The target is acylphosphatase from Hyphomicrobiales.

Target sequence: MSDRSVHVVISGVVQGVGYRAWLSQLADAYELGGWVRNRLTGEVEAVLSGPSEVVAEVLRECHKGPRGARVSSVHVQESRHPVTSPFEVLDTN

Starting nanobody, numbered sequentially along the chain: QVQLVESGGGLVQAGGSLRLSCAASGFTFEPIVVAWYRQAPGKEREWVAAILVKIGRTKYADSVKGRFTISRDNAKNTVYLQMNSLKPEDTAVYYCYVFDVDYYWGQGTQVTVSA

Backbone model:
């Protein structure tokens, strides 16, 4: 089964609600590679790398987010640069 | 509130088997992921096995592949970990983990494998 790597920008009320920790826990459980960070402009930005069906399901869950999040959009761009495990939480940028 | 209750831990000789259970209770419960983690003394908690419920897939850490089997009984809201061919290196506190809009951990059950 082919792997997939995506760059993701999540907009809405998504900072200060535990989104990065939530996504990190999900990615760890699914053994996805990648990272997540807050953007200074208010979005959550991530890379998700792993089996295509797993990446697809995690993207579906990103539309919901953790308790307290209000996701308005999830922008996805395919990437050719997979990031191997473990999943990291990066500094705000 | 979701509550997780683990059972089945104990002391076993190397080569033996144990079956861990994790019963989930709460008013509504539709998980995304159910999993087992473990933590040996002085080490970081590590993932062991998971069910990706929405896609019906199981995954295992390399160190337990072929020896451990994760399963779920939907009717009982219970997750199992069948651990065969146990080794001393499997000694750890085993934690049930459930993830949905929140993440929940059980209190842990001790597994000790003696030589």
């Amino acid at each position: 089964m082919s792997d997939r790597s995506v760059h993701v920008v999540i907009s809405g009320v998504v900072q200060g609600v535990g989104y990065r920790a939530w996504l990190s826990q999900l990615a760890d459980a699914y053994e996805l590679g990648g990272w997540v960070r807050n953007r200074l402009t208010g979005e959550v930005e991530a890379v998700l790398s792993g089996p295509s069906e797993v990446v697809a399901e995690v993207l579906r869950e990103c539309h919901k987010g953790p308790r307290g999040a209000r996701v308005s959009s999830v922008h996805v761009q395919e990437s050719r640069h997979p990031v191997t495990s473990p999943f990291e939480v990066l500094d705000t940028n | 509130q979701v509550q997780l209750v683990e059972s089945g831990g104990g002391l076993v000789q190397a080569g033996g088997s144990l079956r861990l259970s994790c019963a989930a209770s709460g008013f509504t419960f539709e998980p995304i992921v159910v999993a087992w983690y473990r933590q040996a003394p002085g080490k970081e908690r590590e993932w062991v096995a998971a069910i990706l419920v929405k896609i019906g897939r199981t995954k295992y850490a390399d160190s337990v592949k072929g020896r451990f089997t994760i399963s779920r009984d939907n009717a009982k809201n219970t997750v199992y970990l069948q651990m065969n061919s146990l080794k001393p290196e499997d000694t750890a506190v085993y934690y049930c983990y459930v993830f949905d809009v929140d993440y929940y951990w059980g209190q842990g059950t001790q597994v000790t494998v003696s030589a």

Nothing here comes from a binding experiment; every structure and outcome is a prediction.

Would Ala50→Phe be expected to raise or lower binding? The binder's Ala50, in CDR2, has no steady contact with the target. Lower it, most likely. The model finds no convincing placement for the variant, perhaps because a phenyl ring needs more room than this spot offers. The starting design remains the running best.

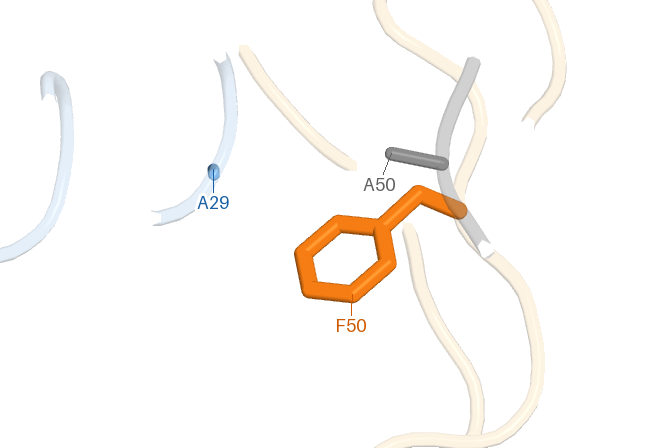
Ala50→Phe near target Ala29, with the old side chain gray, the new one orange and the target blue. The close-ups each come from a single predicted structure, whose polar contacts are dashed; the text counts only contacts that most of the models share.

Is there any binding benefit from Val33→Pro? This CDR1 valine rests against target Ala29. None; it is a predicted liability, with no reliable pose. Proline restricts the backbone and removes its amide hydrogen, which may distort the loop.

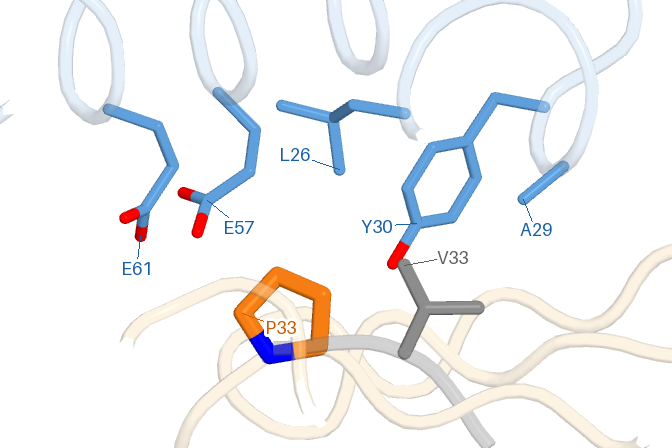
Val33→Pro with target Leu26, Ala29 and Tyr30.

True or false: Tyr104→Ile would boost affinity. The tyrosine, in CDR3, only grazes target Arg67. False; predicted affinity goes down, and the binding mode becomes uncertain. So faint a contact does not explain the loss.

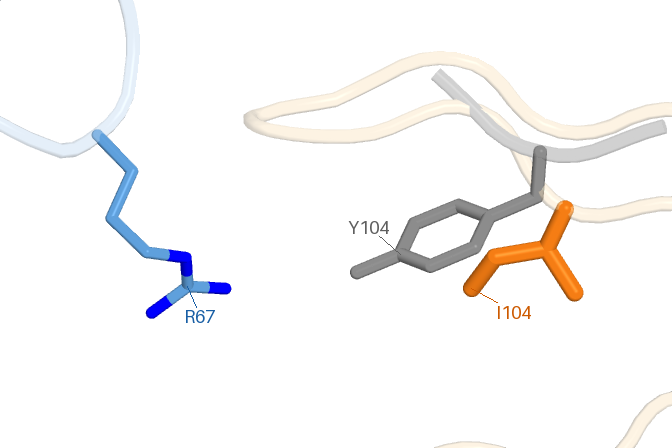
Tyr104→Ile beside target Arg67.

How does Ile32→Tyr + Val33→Trp + Tyr104→Ala compare with the running best? In CDR1, Ile32 lies against target Tyr30 and Glu61, and Val33 against target Ala29; Tyr104 brushes target Arg67. It falls short in the prediction, without a trustworthy pose. Two adjacent aromatics may overfill the interface, though no single mutation can be blamed.

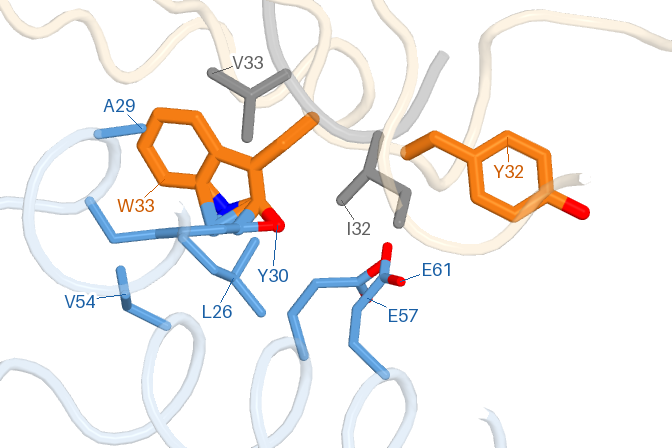
Ile32→Tyr and Val33→Trp near target Ala29, Tyr30 and Glu61.

Is Ile32→Glu + Tyr97→Phe + Asp100→Pro a favourable change? Ile32 meets target Tyr30 and Glu61. In CDR3, Tyr97 skims target Gln25, and Asp100 has a backbone hydrogen bond to target Trp22. No, it is predicted to be unfavourable, and the placement is unresolved. A glutamate could repel target Glu61, and proline could upset the backbone bond.

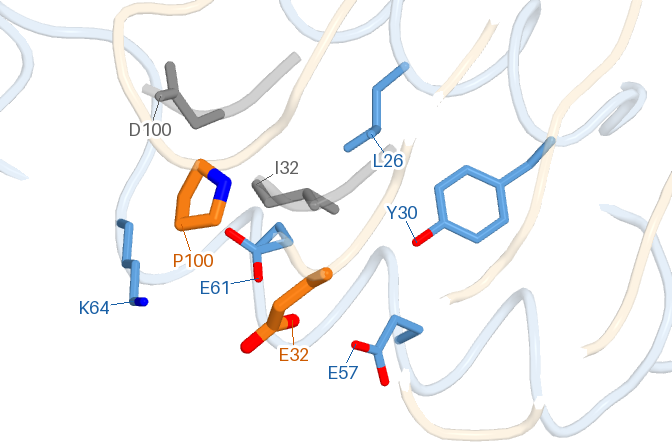
Ile32→Glu and Asp100→Pro with target Leu26, Tyr30 and Glu61.

Should Val33→Pro + Arg57→Lys + Phe99→Val raise or lower binding? Val33 touches target Ala29, Arg57 in CDR2 forms a salt bridge with target Glu53, and Phe99 in CDR3 covers target Trp22, Gln25 and Leu26. Lower it, most likely, with no dependable pose. The proline was a setback on its own, so this says little about its companions.

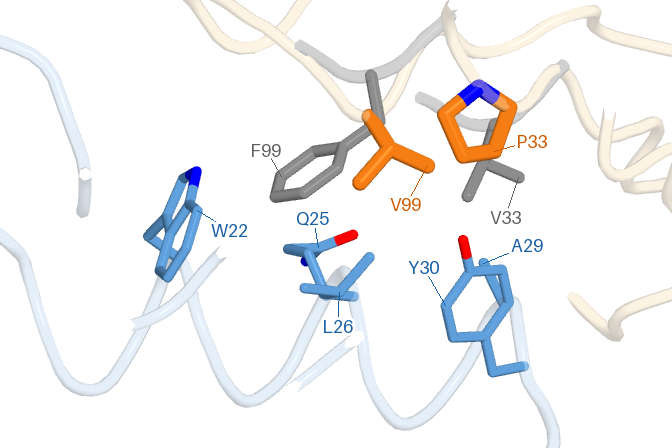
Val33→Pro and Phe99→Val, overlaid on the earlier pose, with target Trp22, Gln25, Leu26 and Ala29.

Does binding gain anything from Ile32→Glu + Leu52→Val + Lys54→His? Ile32 and CDR2's Leu52 both contact target Tyr30. Lys54 lies along target Glu57 and pairs with target Glu61, close to the like charge of target Lys64. No, the set is a computed liability and yields no clear pose. Adding an acid while removing a positive charge plausibly suits this acidic patch poorly.

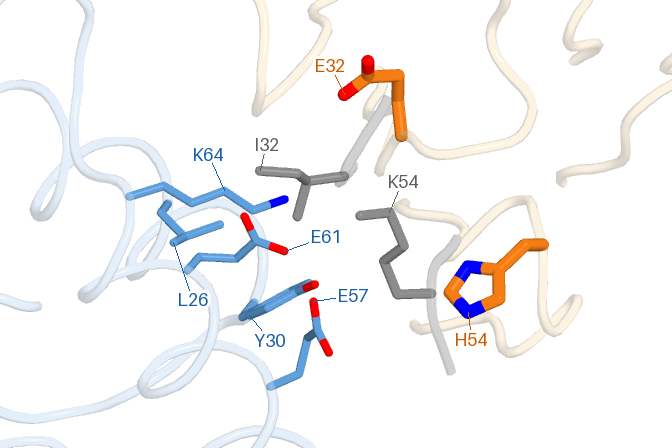
Ile32→Glu and Lys54→His, overlaid on the earlier pose, with target Glu57, Glu61 and Lys64.

True or false: Leu52→Ser + Asp102→Glu + Tyr104→Phe would strengthen binding. Leu52 leans on target Tyr30, while target Arg67 has a salt bridge with CDR3's Asp102 and a glancing contact with Tyr104. False; modelled affinity drops, and the pose is in doubt. Serine is the least conservative swap and may leave the target's ring poorly covered.

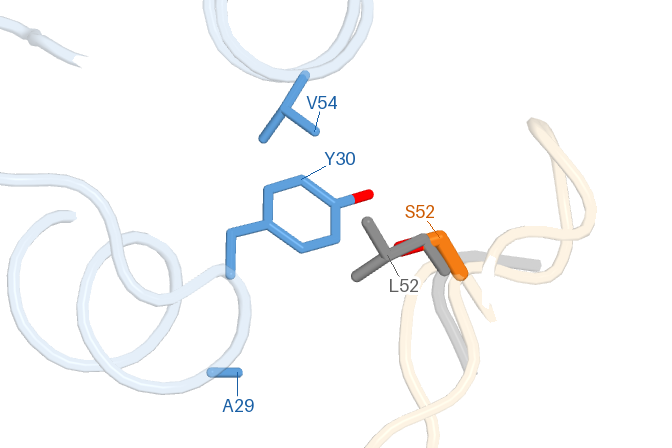
Leu52→Ser, overlaid on the earlier pose, with target Ala29, Tyr30 and Val54.

Where does Lys54→His + Phe99→Tyr + Val101→Leu stand against the running best? Lys54 pairs with target Glu61, Phe99 sits on target Trp22, Gln25 and Leu26, and Val101 bonds backbone to backbone with target Arg67. It is predicted to fall short, and no firm pose emerges. A lost salt bridge or extra bulk in CDR3 could be responsible.

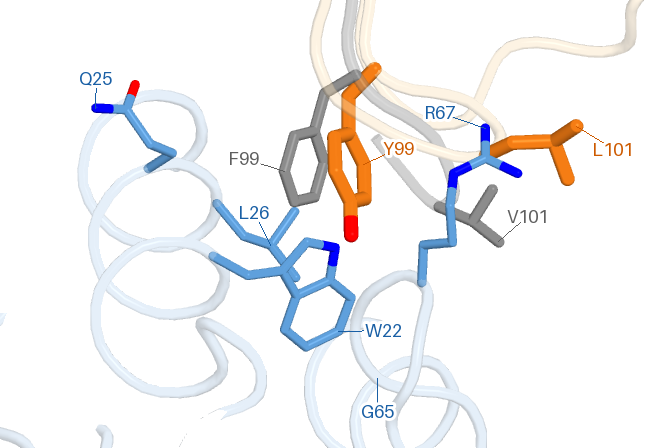
Phe99→Tyr and Val101→Leu, overlaid on the earlier pose, with target Trp22, Gln25, Leu26 and Arg67.

Is Phe99→Val alone favourable? The phenylalanine spans Trp22, Gln25 and Leu26 on a target helix. Yes, the predicted gain is large, and this becomes the running best. Valine keeps the contacts with Gln25 and Leu26. Meanwhile the binder's Ile32 reaches target Trp22 and Leu26, and its Val33 also reaches Leu26. The ring was probably holding CDR1 away from this hydrophobic patch. Its earlier pairing with Val33→Pro and Arg57→Lys had concealed the benefit.

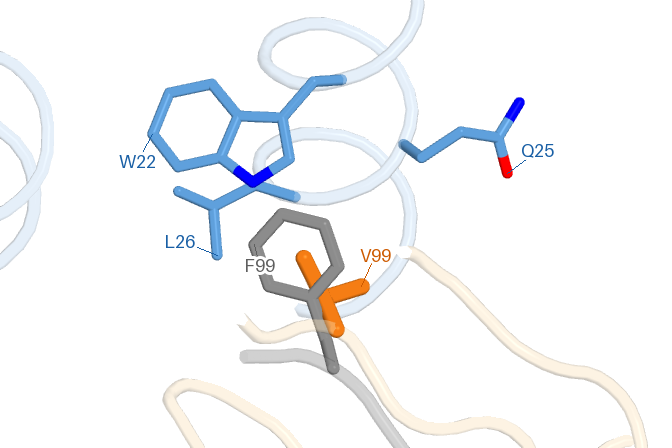
Phe99→Val with target Trp22, Gln25 and Leu26.

Which way would Leu52→Lys + Tyr97→Phe + Asp102→Tyr move binding? Leu52 now nestles among target Tyr30, Val54 and Glu57. Tyr97 hydrogen-bonds to target Gln25 and touches target Ala29, and Asp102 pairs with target Arg67. Sharply down, in the prediction, with no credible pose. Burying a lysine's charge and losing the hydroxyl at 97 are both plausible costs.

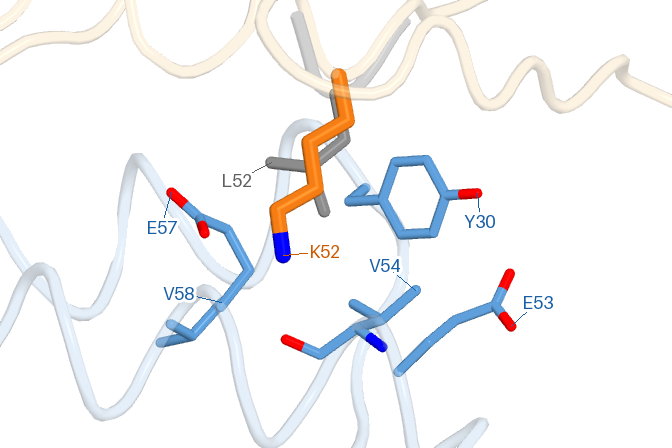
Leu52→Lys, overlaid on the earlier pose, with target Tyr30, Val54 and Glu57.

Any benefit from Asp100→Trp + Val101→Ile? Both residues make backbone hydrogen bonds, Asp100 to target Trp22 and Val101 to target Arg67, which it also lies against. Yes, a predicted benefit, and both are carried forward. These contacts persist, and the binder's Lys59 gains a hydrogen bond to the backbone of target Glu31. The mutated residues find no new partners, so the cause of the gain is unclear.

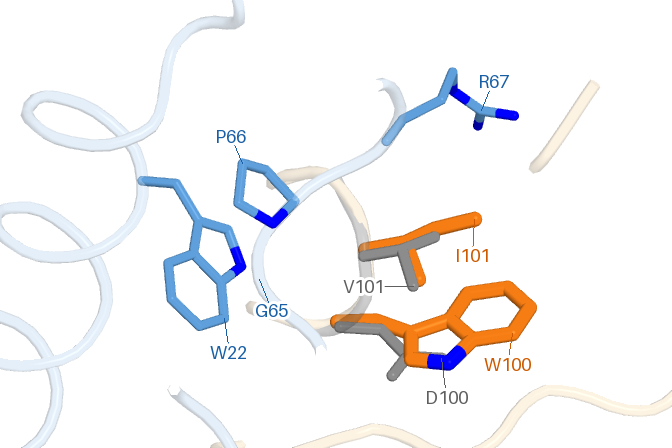
Asp100→Trp and Val101→Ile with target Trp22, Pro66 and Arg67.

True or false: Val33→Lys + Asp102→Tyr would boost affinity. Val33 sits on target Leu26 and Ala29, while Asp102 only just reaches target Arg67 in this design. False; computed affinity falls steeply. Lys33 forms a salt bridge with target Glu31, but the binder shifts and Tyr102 has no steady partner. Ile32 trades target Trp22 and Glu61 for Tyr30, and framework Trp47 loses its hydrogen bond to the backbone of target Ala29. The new charge pair apparently cannot repay the disturbed packing.

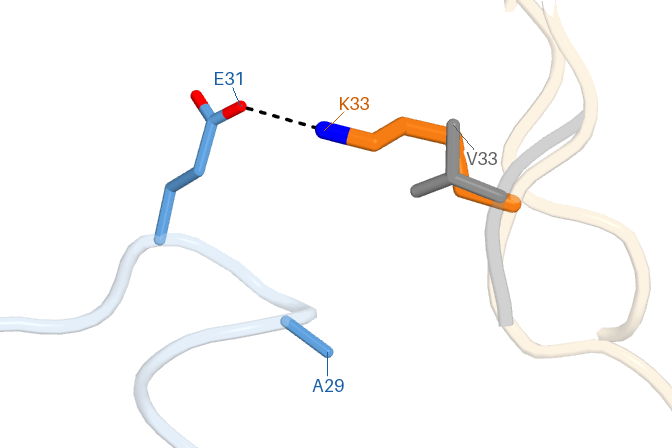
Val33→Lys with target Ala29 and Glu31, the old binder overlaid on the new pose.

How does Ile101→Glu + Tyr103→Trp measure up to the running best? Ile101 lies against target Arg67 and bonds to its backbone, and Tyr103 in CDR3 contacts target Trp22 and Gln25. Its predicted affinity falls short. Glu101 keeps those contacts but gains no salt bridge, and Trp103 extends to target Ala21. The binder's Lys54 adds packing against target Glu61, but its Lys59 loses the bond to target Glu31's backbone. These mixed changes offer no clear explanation.

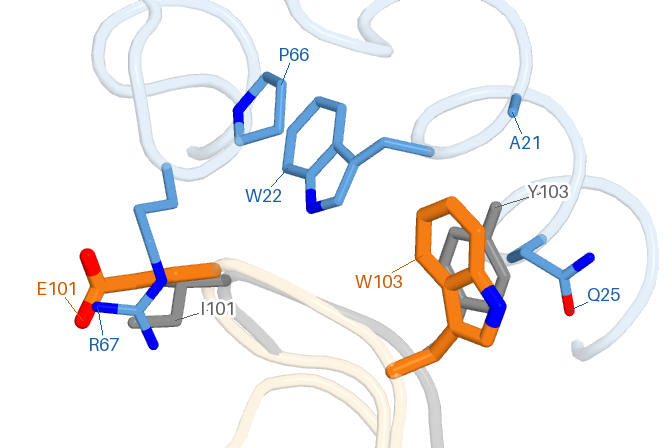
Ile101→Glu and Tyr103→Trp with target Ala21, Trp22, Gln25 and Arg67.

Would Phe29→Asp + Leu52→Ile + Arg57→Ala be favourable? Phe29, in CDR1, has no steady target contact, and Leu52 meets target Tyr30, Val54 and Glu57. Arg57 touches target Tyr30, Pro51 and Glu53, with a backbone hydrogen bond to the first and a salt bridge to the last. Yes, it is predicted to be favourable, and all three join the running best. Asp29 grazes target Lys64, Ile52 keeps the same partners, and Ala57 makes only light contact.

Arg57's salt bridge goes, as does one between the binder's Lys59 and target Glu31. In exchange, target Tyr30 gains packing from Val33 and a backbone hydrogen bond with the binder's Thr58, and the binder's Ala35 meets target Ala29. A closer fit may outweigh the lost charge pairs, though the credit cannot be divided.

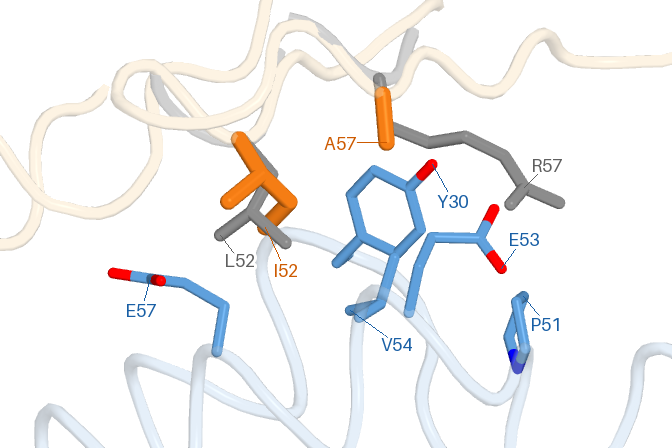
Leu52→Ile and Arg57→Ala with target Tyr30, Glu53, Val54 and Glu57.

Would Asp102→Tyr by itself raise or lower binding? The aspartate here has a salt bridge with target Arg67. Neither; predicted binding is about level, so the aspartate stays. Tyrosine brushes target Trp22 and Arg67, while the binder's Asp29 gains a salt bridge with target Lys64, possibly compensating. This suggests that the two earlier losses involving Asp102→Tyr owed more to the accompanying mutations.

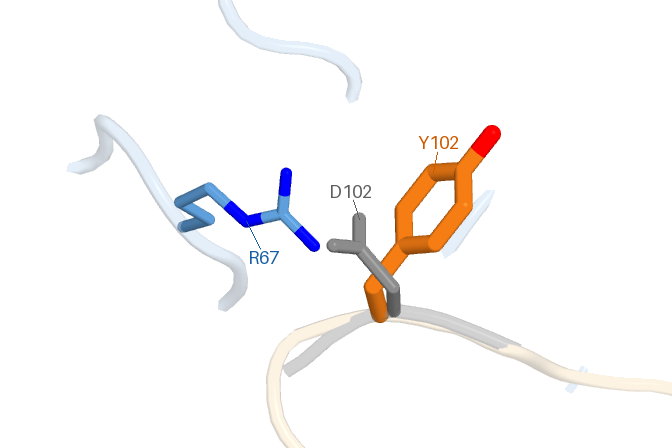
Asp102→Tyr beside target Arg67.

Is anything gained from Ile32→Gln + Ile51→Leu + Ile52→Leu? Ile32 contacts target Trp22, Leu26 and Glu61. In CDR2, Ile51 skims target Tyr30, and Ile52 meets target Tyr30, Val54 and Glu57. No, this is a major predicted liability, with no settled pose. Leucine served at 52 in earlier designs, so a polar glutamine on the hydrophobic patch is a likelier, though unproven, cause.

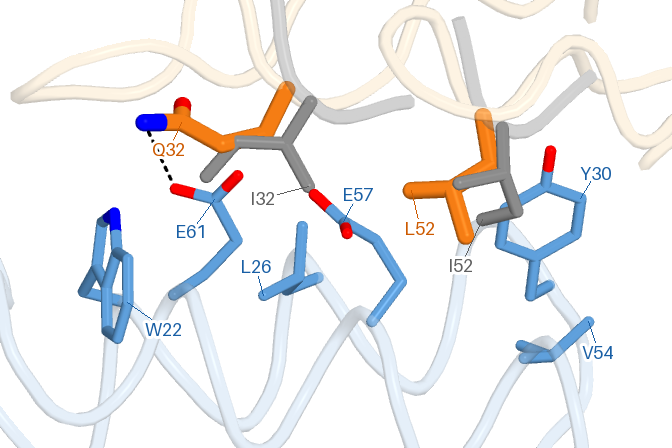
Ile32→Gln and Ile52→Leu with target Trp22, Leu26, Tyr30 and Val54.

True or false: Thr58→Ile + Ile101→Gly would improve affinity. Thr58, in CDR2, has a backbone hydrogen bond with target Tyr30, while Ile101 rests on target Pro66 and Arg67 and bonds to the latter's backbone. False; predicted affinity plunges, and the model cannot place the binder reliably. Glycine removes side-chain packing and may loosen CDR3, but the change at 58 could also contribute.

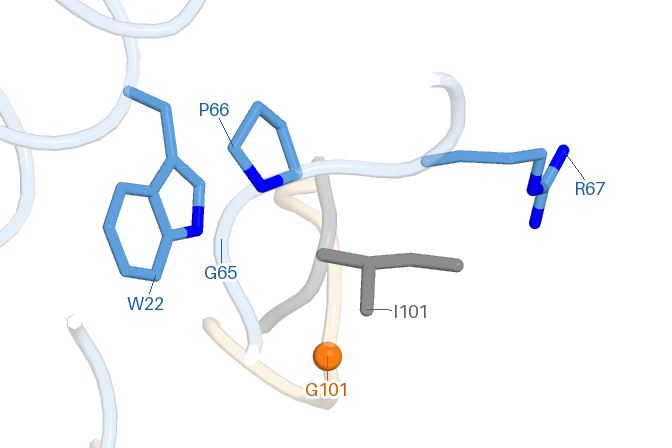
Ile101→Gly with target Trp22, Pro66 and Arg67.

How does Tyr103→Pro compare with the running best? The tyrosine lies across target Trp22 and Gln25. It falls short in modelled affinity. Proline touches only Gln25, and two hydrogen bonds disappear: Tyr97's to target Gln25 and Ile101's to the backbone of target Arg67. Proline probably reshapes CDR3, spreading the damage beyond its own position.

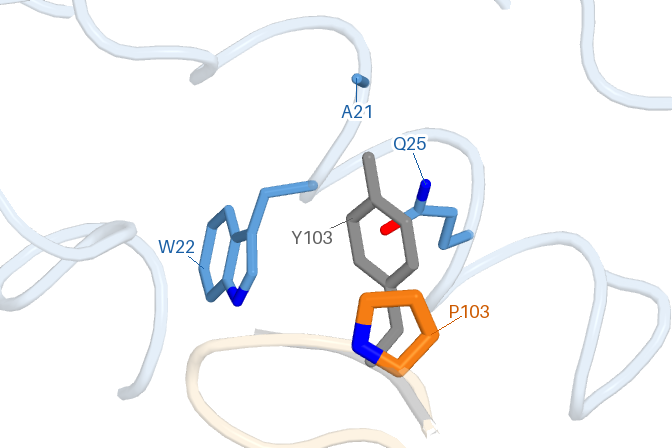
Tyr103→Pro with target Ala21, Trp22 and Gln25.

The best design overall carries Phe29→Asp + Leu52→Ile + Arg57→Ala + Phe99→Val + Asp100→Trp + Val101→Ile. It is predicted to bind far better than the start, with a confidently modelled interface.

Final sequence: QVQLVESGGGLVQAGGSLRLSCAASGFTDEPIVVAWYRQAPGKEREWVAAIIVKIGATKYADSVKGRFTISRDNAKNTVYLQMNSLKPEDTAVYYCYVVWIDYYWGQGTQVTVSA

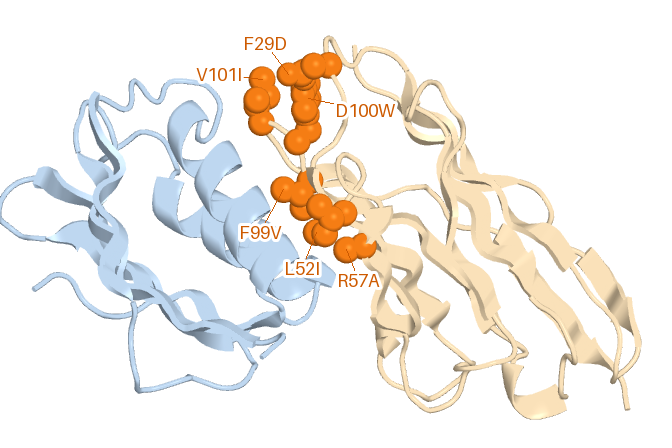
The final complex, with the target pale blue, the binder pale orange and the side chains that differ from the start as orange spheres.

Against this target, the predictions favour compact hydrophobic side chains fitted closely to the helices. The binder's Ile32, Val33 and Val99 surround target Leu26, and valine in place of phenylalanine at 99 is the clearest single gain. Around target Tyr30, they favour a small residue at 50 and a branched aliphatic at 52, with Ile55 packing against the neighbouring target Val54.

Hydrogen bonds frame this core: binder Trp47 to target Ala29, Thr58 to Tyr30, Lys59 to Glu31, Tyr97 to Gln25, Trp100 to Trp22 and Ile101 to Arg67. The predictions also favour keeping Tyr103 over target Trp22 and Gln25, and Lys54 beside target Glu61, although that lysine was never changed alone. The salt bridges from 57 and 102 appear dispensable.

The changes to avoid are proline at 33 or 103 and phenylalanine at 50. On the weaker evidence of combined mutations, the predictions also disfavour polar, charged or bulky residues at 32 and 33, serine or lysine at 52, and glycine at 101.